User: The target is a permease from Micromonosporaceae, possibly just one domain of it.

Target sequence: MAYSLLVNEPFVLGDAKAVRWVVHPPQDPYGDGYVYAIATELHEDGMTAATIAKVDGIYVDLATTLSGFMESLAADWQGWDGIRTWQSLGRELTIDARHDGRGQVSLGVTLRAPGLDRDDTAWSATTTFVVEAGEEMTRLAADLTHFLRP

The starting design is a 94-residue minibinder: GLDFSKSSNEIIMFIIRLFYYLVNLEKSAKRTGKKNPEKEEEAKEILKELRELIKELEAGSKETYEKLIKHLKNIAEKDPDEEVKKVAREVLGI

In silico complex, binder last:
């Protein structure tokens, strides 16, 4: 694991050779630290999708950040009702989280076209990942937090 | 109105989130060959609110105002999306 250039390796949820969600290191398109751009991909049977999501660069409210959202899910390992949602500033990346009440979290990852089209039929792609509540969610949230730290 | 008990970064991020809300409305309003007058009207209201908040910020904290204006100018210059740049220019009045 420690033998690759970890600063250049993406974050991966799922199977490195098959169905996965890939997040690349954040970039600062404006040079001032307020908003970052994150290239991200979904790989599924018969589909590969990619987009660039605009996210907070300054963490003034953890509930609004991707890593803070994931940490909040991990903290509620016993469960919650309904769907919790996080969305990037430009709506390019959405995470929908559901707890089944039996120790599993379903993470729906949705990507949308970069820079919206002029119609409502712009492409979107969704893949769901199942993660065990508790230790696995905690490890996922921690890994993502470390990965997204500037 | 703005909450000046918040830090400069909190105020700036609040306004940036409202800016992206406006960007998303503007793009959504123009997505189809059919106009969406409801989203267009909401976008006009949000643009007006955003400009009023920026004026309030200038009066209340010139330092924070200057940071926000610099950020909006960076968007107007550097964003690869012409629609995002256009909205930044509308907010700045340029």

Where does it sit?

Advisor: Its first and third helices meet the target's strand residues V35, K54 and D56 and nearby loops bearing Y30, D32, Y34, L89 and L116. All structures and changes in binding here are computed, not measured.

User: The binder's I12 rests against the target's Y34. Does I12R improve predicted binding?

Advisor: No, it makes it far worse. R12 still touches Y34 and hydrogen-bonds to it, but the binder's M13 loses Y34 and D56. A long, charged side chain probably disrupts this snug packing.

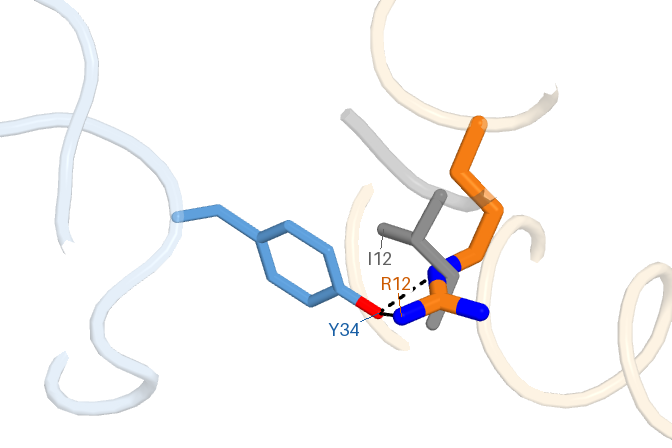
I12R beside Y34, with the old side chain gray, the new one orange and the target blue. Dashes in these pictures mark polar contacts in a single prediction; only those that persist from model to model count as bonds in the text.

User: The binder's R31 lies against the target's L116. What does R31Q do to predicted affinity?

Advisor: Lowers it. Q31 touches the target's A122 instead, perhaps being too short to cover L116.

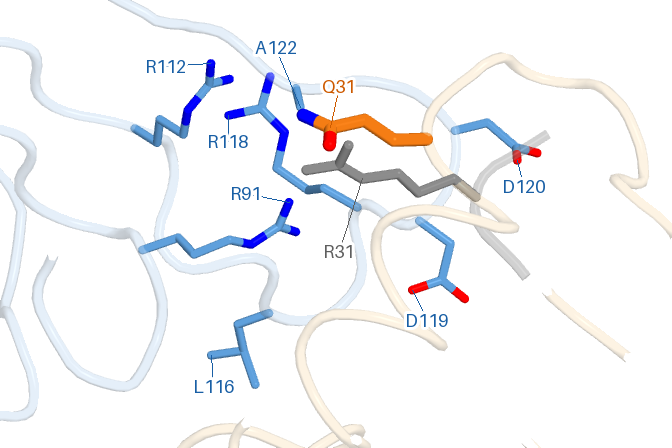
R31Q with the target's L116, D120 and A122.

User: Binder M13 touches the target's Y34, D56, I58 and V60, R17 contacts D56 and T64, and K67 grazes Y34. With M13K/R17S/K67V, which way would binding move?

Advisor: Sharply downward, the prediction says. K13 takes over the salt bridge to D56 but gives up the hydrophobic contacts, S17 only brushes the target's L89, and V67 meets Y34. No single change can be blamed.

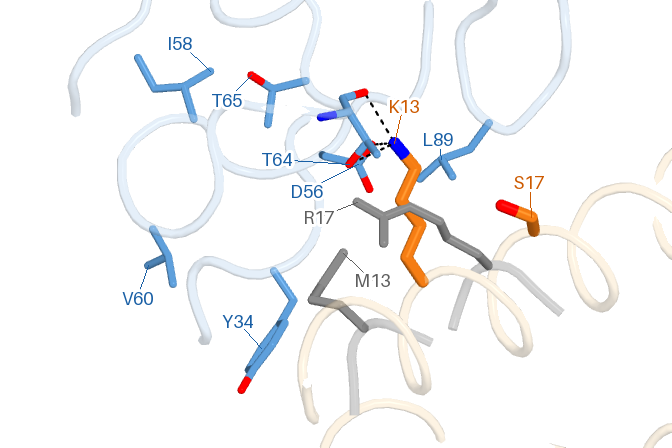
M13K and R17S with the target's Y34, D56, T64 and L89.

User: Back at binder R31, against the target's L116, does R31W make a stronger partner than the best design so far?

Advisor: No, an equivalent one is predicted. W31 keeps L116 and adds the target's D120, T121 and A122. Bulk may substitute for arginine's reach, though the extra contacts bring no gain.

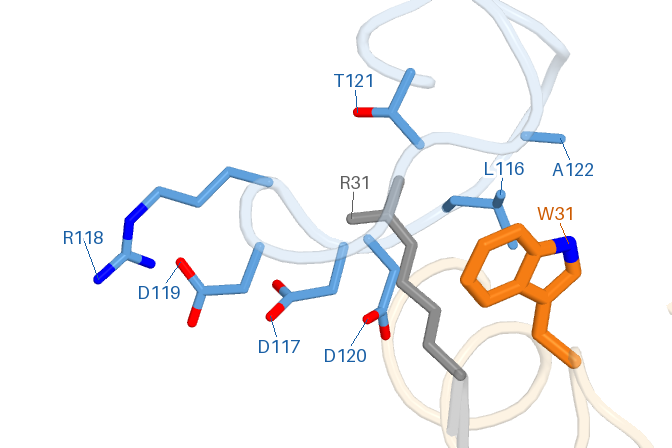
R31W with the target's L116, D120, T121 and A122.

User: The binder's K78 lies along the target's Y30 and hydrogen-bonds to its backbone. Does K78Y improve binding?

Advisor: No, it is predicted to worsen it. Y78 only skims the target's P29 and Y30, so the rigid ring seems to fit less closely than lysine's flexible chain.

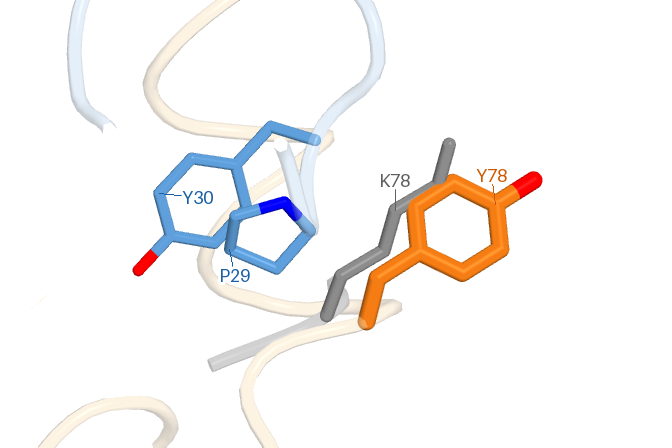
K78Y with the target's P29 and Y30.

User: The binder's T32 has no lasting target contact. What does T32A do to affinity?

Advisor: Lowers it, in the model. A32 makes no lasting contact either. Binder M13 slips off the target's D56, but the contacts don't really explain the drop.

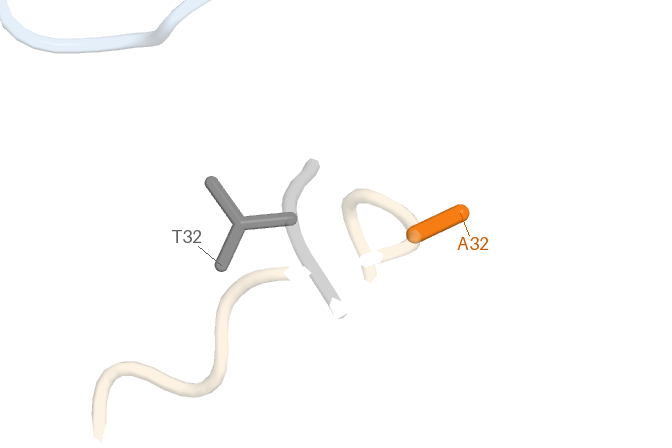
T32A, with the old binder laid onto the new pose and no target residue near enough to draw.

User: Binder E10 touches the target's V60. If the design acquires E10F, where does predicted binding go?

Advisor: Probably nowhere. F10 finds no stable partner, which suggests the V60 contact contributes little.

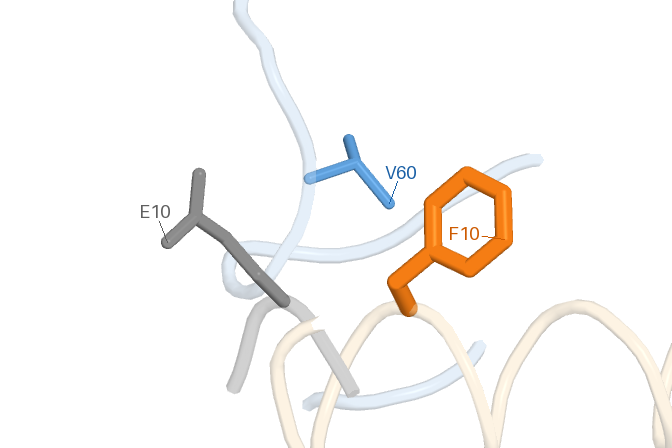
E10F with the target's V60.

User: Binder N9 touches the target's I58, R17 pairs with D56, and H71 sits among Y30, D32 and Y34, hydrogen-bonding to D32. Does N9F/R17E/H71M give a stronger partner?

Advisor: No, a much weaker one is predicted. F9 meets the target's Y34 and Y59, E17 meets L89, and M71 meets Y34 and V35. Losing the bonds to both aspartates is a plausible cause, though this variant can't separate the changes.

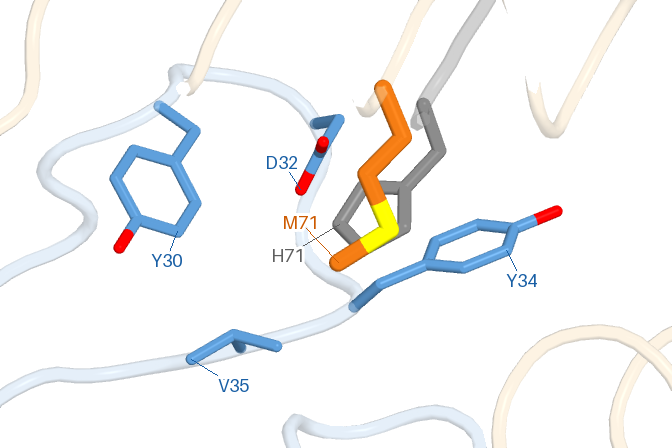
H71M with the target's Y30, D32, Y34 and V35.

User: Binder M13 covers the target's Y34, D56, I58 and V60, K30 has no regular partner, and N74 hydrogen-bonds to D32. Does M13R/K30Y/N74Y improve binding?

Advisor: No, predicted binding is far worse. R13 pairs with D56 and keeps V60, while the binder's new Y30 grazes the target's R118. Y74 settles on the target's Y30, which binder K78 loses. Crowding there, or charge at 13, could be responsible.

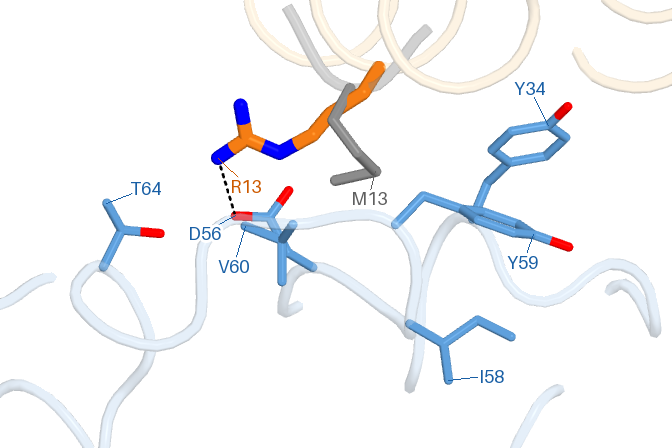
M13R with the target's Y34, D56 and V60.

User: Binder N24 hydrogen-bonds to the backbone of the target's L89 and touches G90. What does N24D do to affinity?

Advisor: The computed affinity falls. D24 gains a salt bridge to the target's R91 and a bond to L116's backbone, but cannot donate the bond to L89. It also sits near the target's D117, where repulsion may outweigh the gains.

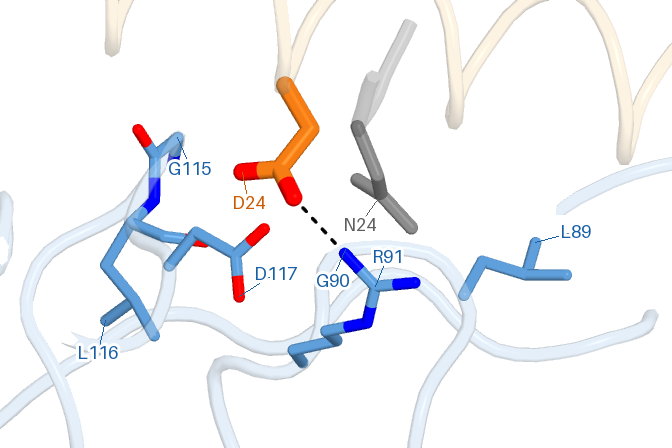
N24D with the target's L89, R91, L116 and D117.

User: Take binder M13 again, with its contacts to Y34, D56, I58 and V60. Which way would M13S move binding?

Advisor: It is expected to stay flat. S13 hydrogen-bonds to the target's D56, perhaps offsetting the lost packing, so methionine looks dispensable. Binder R31 also leaves L116, so that contact isn't always needed.

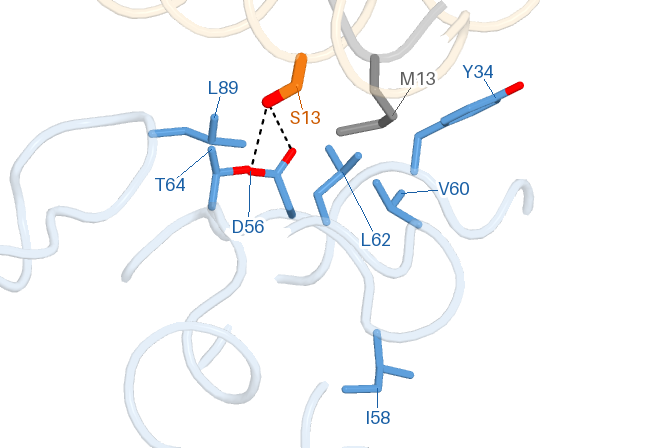
M13S with the target's Y34, D56, I58 and V60.

User: Binder I75 presses against the target's Y30. Does I75V make a stronger partner?

Advisor: Yes, a stronger one is predicted, and this becomes the best design so far. V75 still touches Y30, and binder K39 gains a salt bridge to the target's D119. The smaller side chain may let the helix seat better, though the contacts don't establish that.

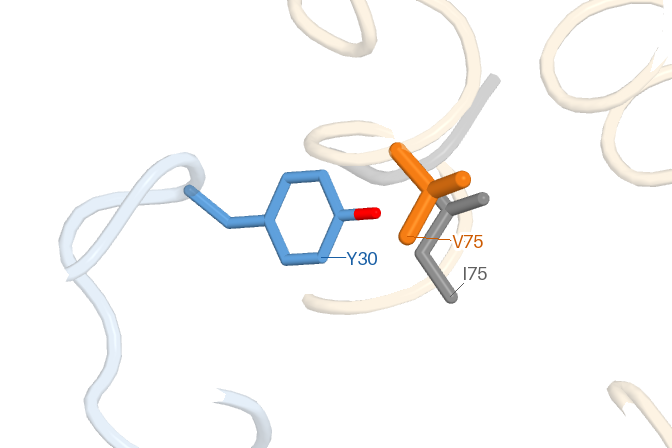
I75V with the target's Y30.

User: With V75 carried forward, binder R17 still forms a salt bridge with the target's D56. Does R17M improve binding?

Advisor: No, it weakens predicted binding. M17 only brushes the target's L89 and cannot bond to D56. This lone change suggests that position 17 needs a polar partner for the aspartate.

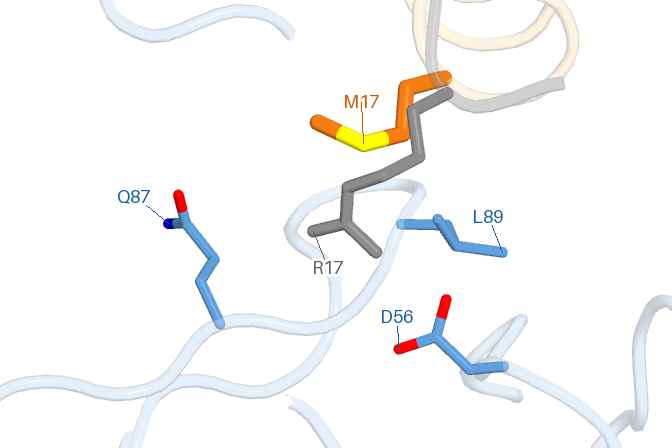
R17M with the target's D56, Q87 and L89.

User: Binder Y20 hydrogen-bonds to the target's Y30 and touches K54 and L89, L25 grazes D117, and K78 holds Y30. What does Y20E/L25Y/K78L do to affinity?

Advisor: Nothing meaningful, by the prediction. E20 forms a salt bridge with K54, Y25 reaches the target's L116, and L78 stays against Y30. Gains and losses may cancel, and these changes aren't kept.

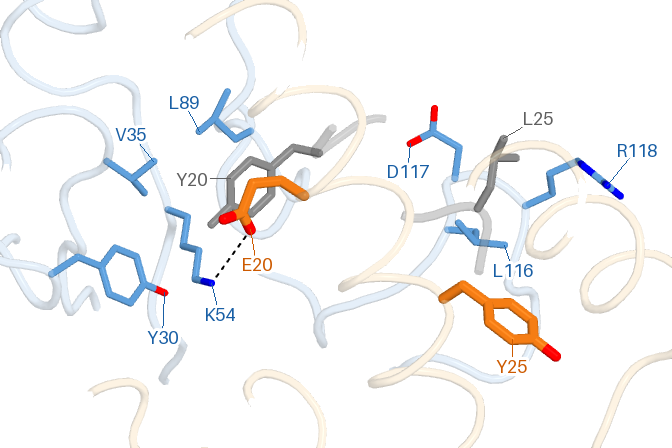
Y20E and L25Y with the target's Y30, K54 and L116.

User: Binder V23 has only a glancing contact with the target's G115. Where would V23L take predicted binding?

Advisor: It most likely stays level, as L23 is just as peripheral. Binder Y20 loses its hydrogen bond to the target's Y30, hinting that this bond is expendable.

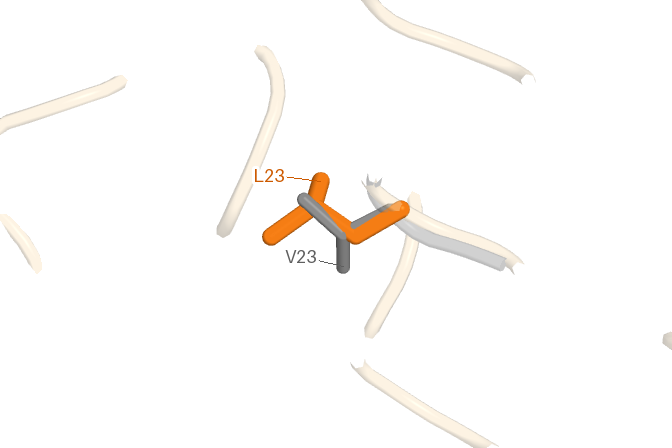
V23L, with no target residue near enough to draw.

User: Binder K67 grazes the target's Y34, H71 contacts Y30, D32 and Y34, and V75 touches Y30. Does K67W/H71Q/V75M give a stronger partner?

Advisor: No, a far weaker one in the model. W67 hardly reaches Y34, M75 stays on Y30, and Q71 keeps only Y34. Both variants replacing H71 lose its D32 bond and fare badly, which implicates it, though neither isolates it.

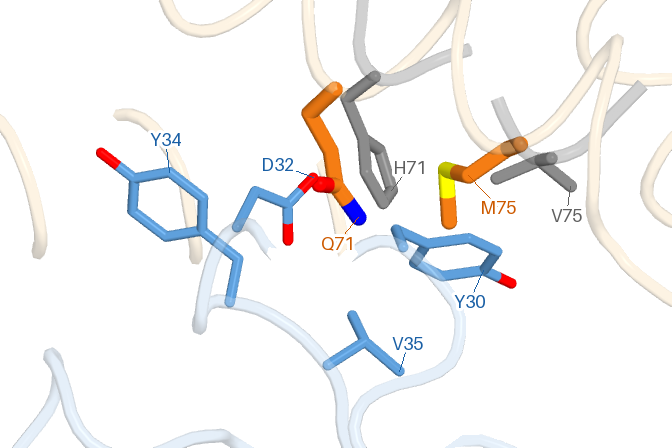
H71Q and V75M with the target's Y30, D32 and Y34.

User: Binder R17 pairs with the target's D56, Y20 contacts Y30, K54 and L89, and N74 bonds to D32. Does R17H/Y20F/N74H improve binding?

Advisor: Yes, predicted binding improves, and all three changes are kept. H17 hydrogen-bonds to D56 while touching L89, F20 nestles against the target's V35, K54 and L89, and H74 bonds to Y30's backbone. Better hydrophobic packing with D56 still satisfied may explain it, but the credit belongs to the set.

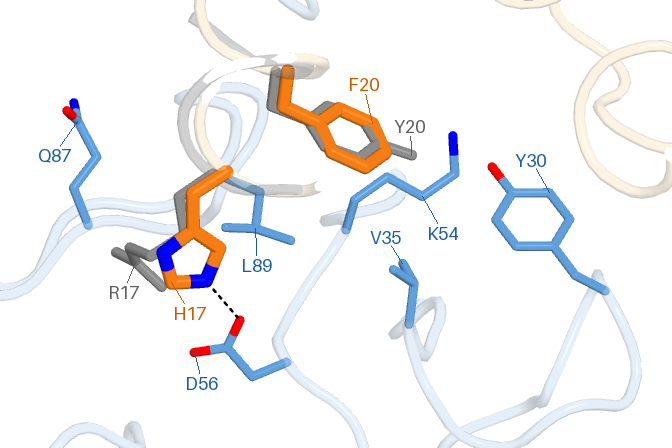
Y20F and R17H with the target's V35, K54, D56 and L89.

User: Which design comes out best overall?

Advisor: The one carrying R17H/Y20F/N74H/I75V. It is predicted to bind better than the start, with a confidently modelled interface.

Final sequence: GLDFSKSSNEIIMFIIHLFFYLVNLEKSAKRTGKKNPEKEEEAKEILKELRELIKELEAGSKETYEKLIKHLKHVAEKDPDEEVKKVAREVLGI

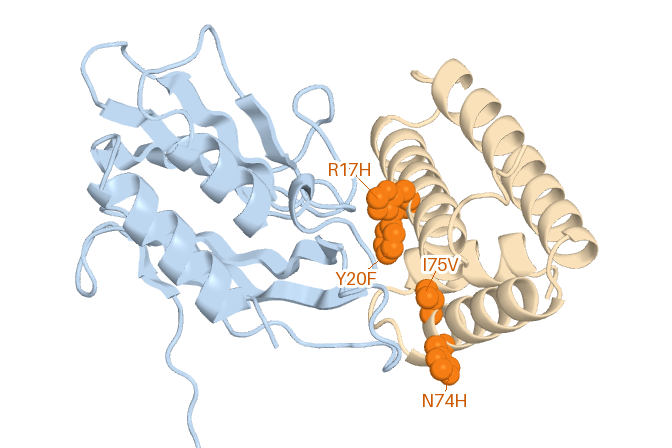
The final complex, target pale blue and binder pale orange, with side chains that differ from the start as orange spheres.

User: So what does this target want from a binder?

Advisor: On the first helix, the predictions favor hydrophobic I12 against the target's Y34, a hydrogen-bond donor at 17 for D56, and neutral N24 beside L89. The best design also has phenylalanine at 20, over V35, K54 and L89, and a long side chain at 31, near L116.

Around the target's Y30 and D32, they favor binder H71, a compact valine at 75 and a flexible side chain at 78, with H74 and D79 supplying further hydrogen bonds. Positions 10, 13 and 23 tolerate some substitution.

They disfavor arginine at 12, a residue at 17 that can't bond to D56, aspartate at 24, glutamine at 31, alanine at 32 and tyrosine at 78. Positive charge at 13 and replacing H71 also look risky, though both appear only alongside other changes.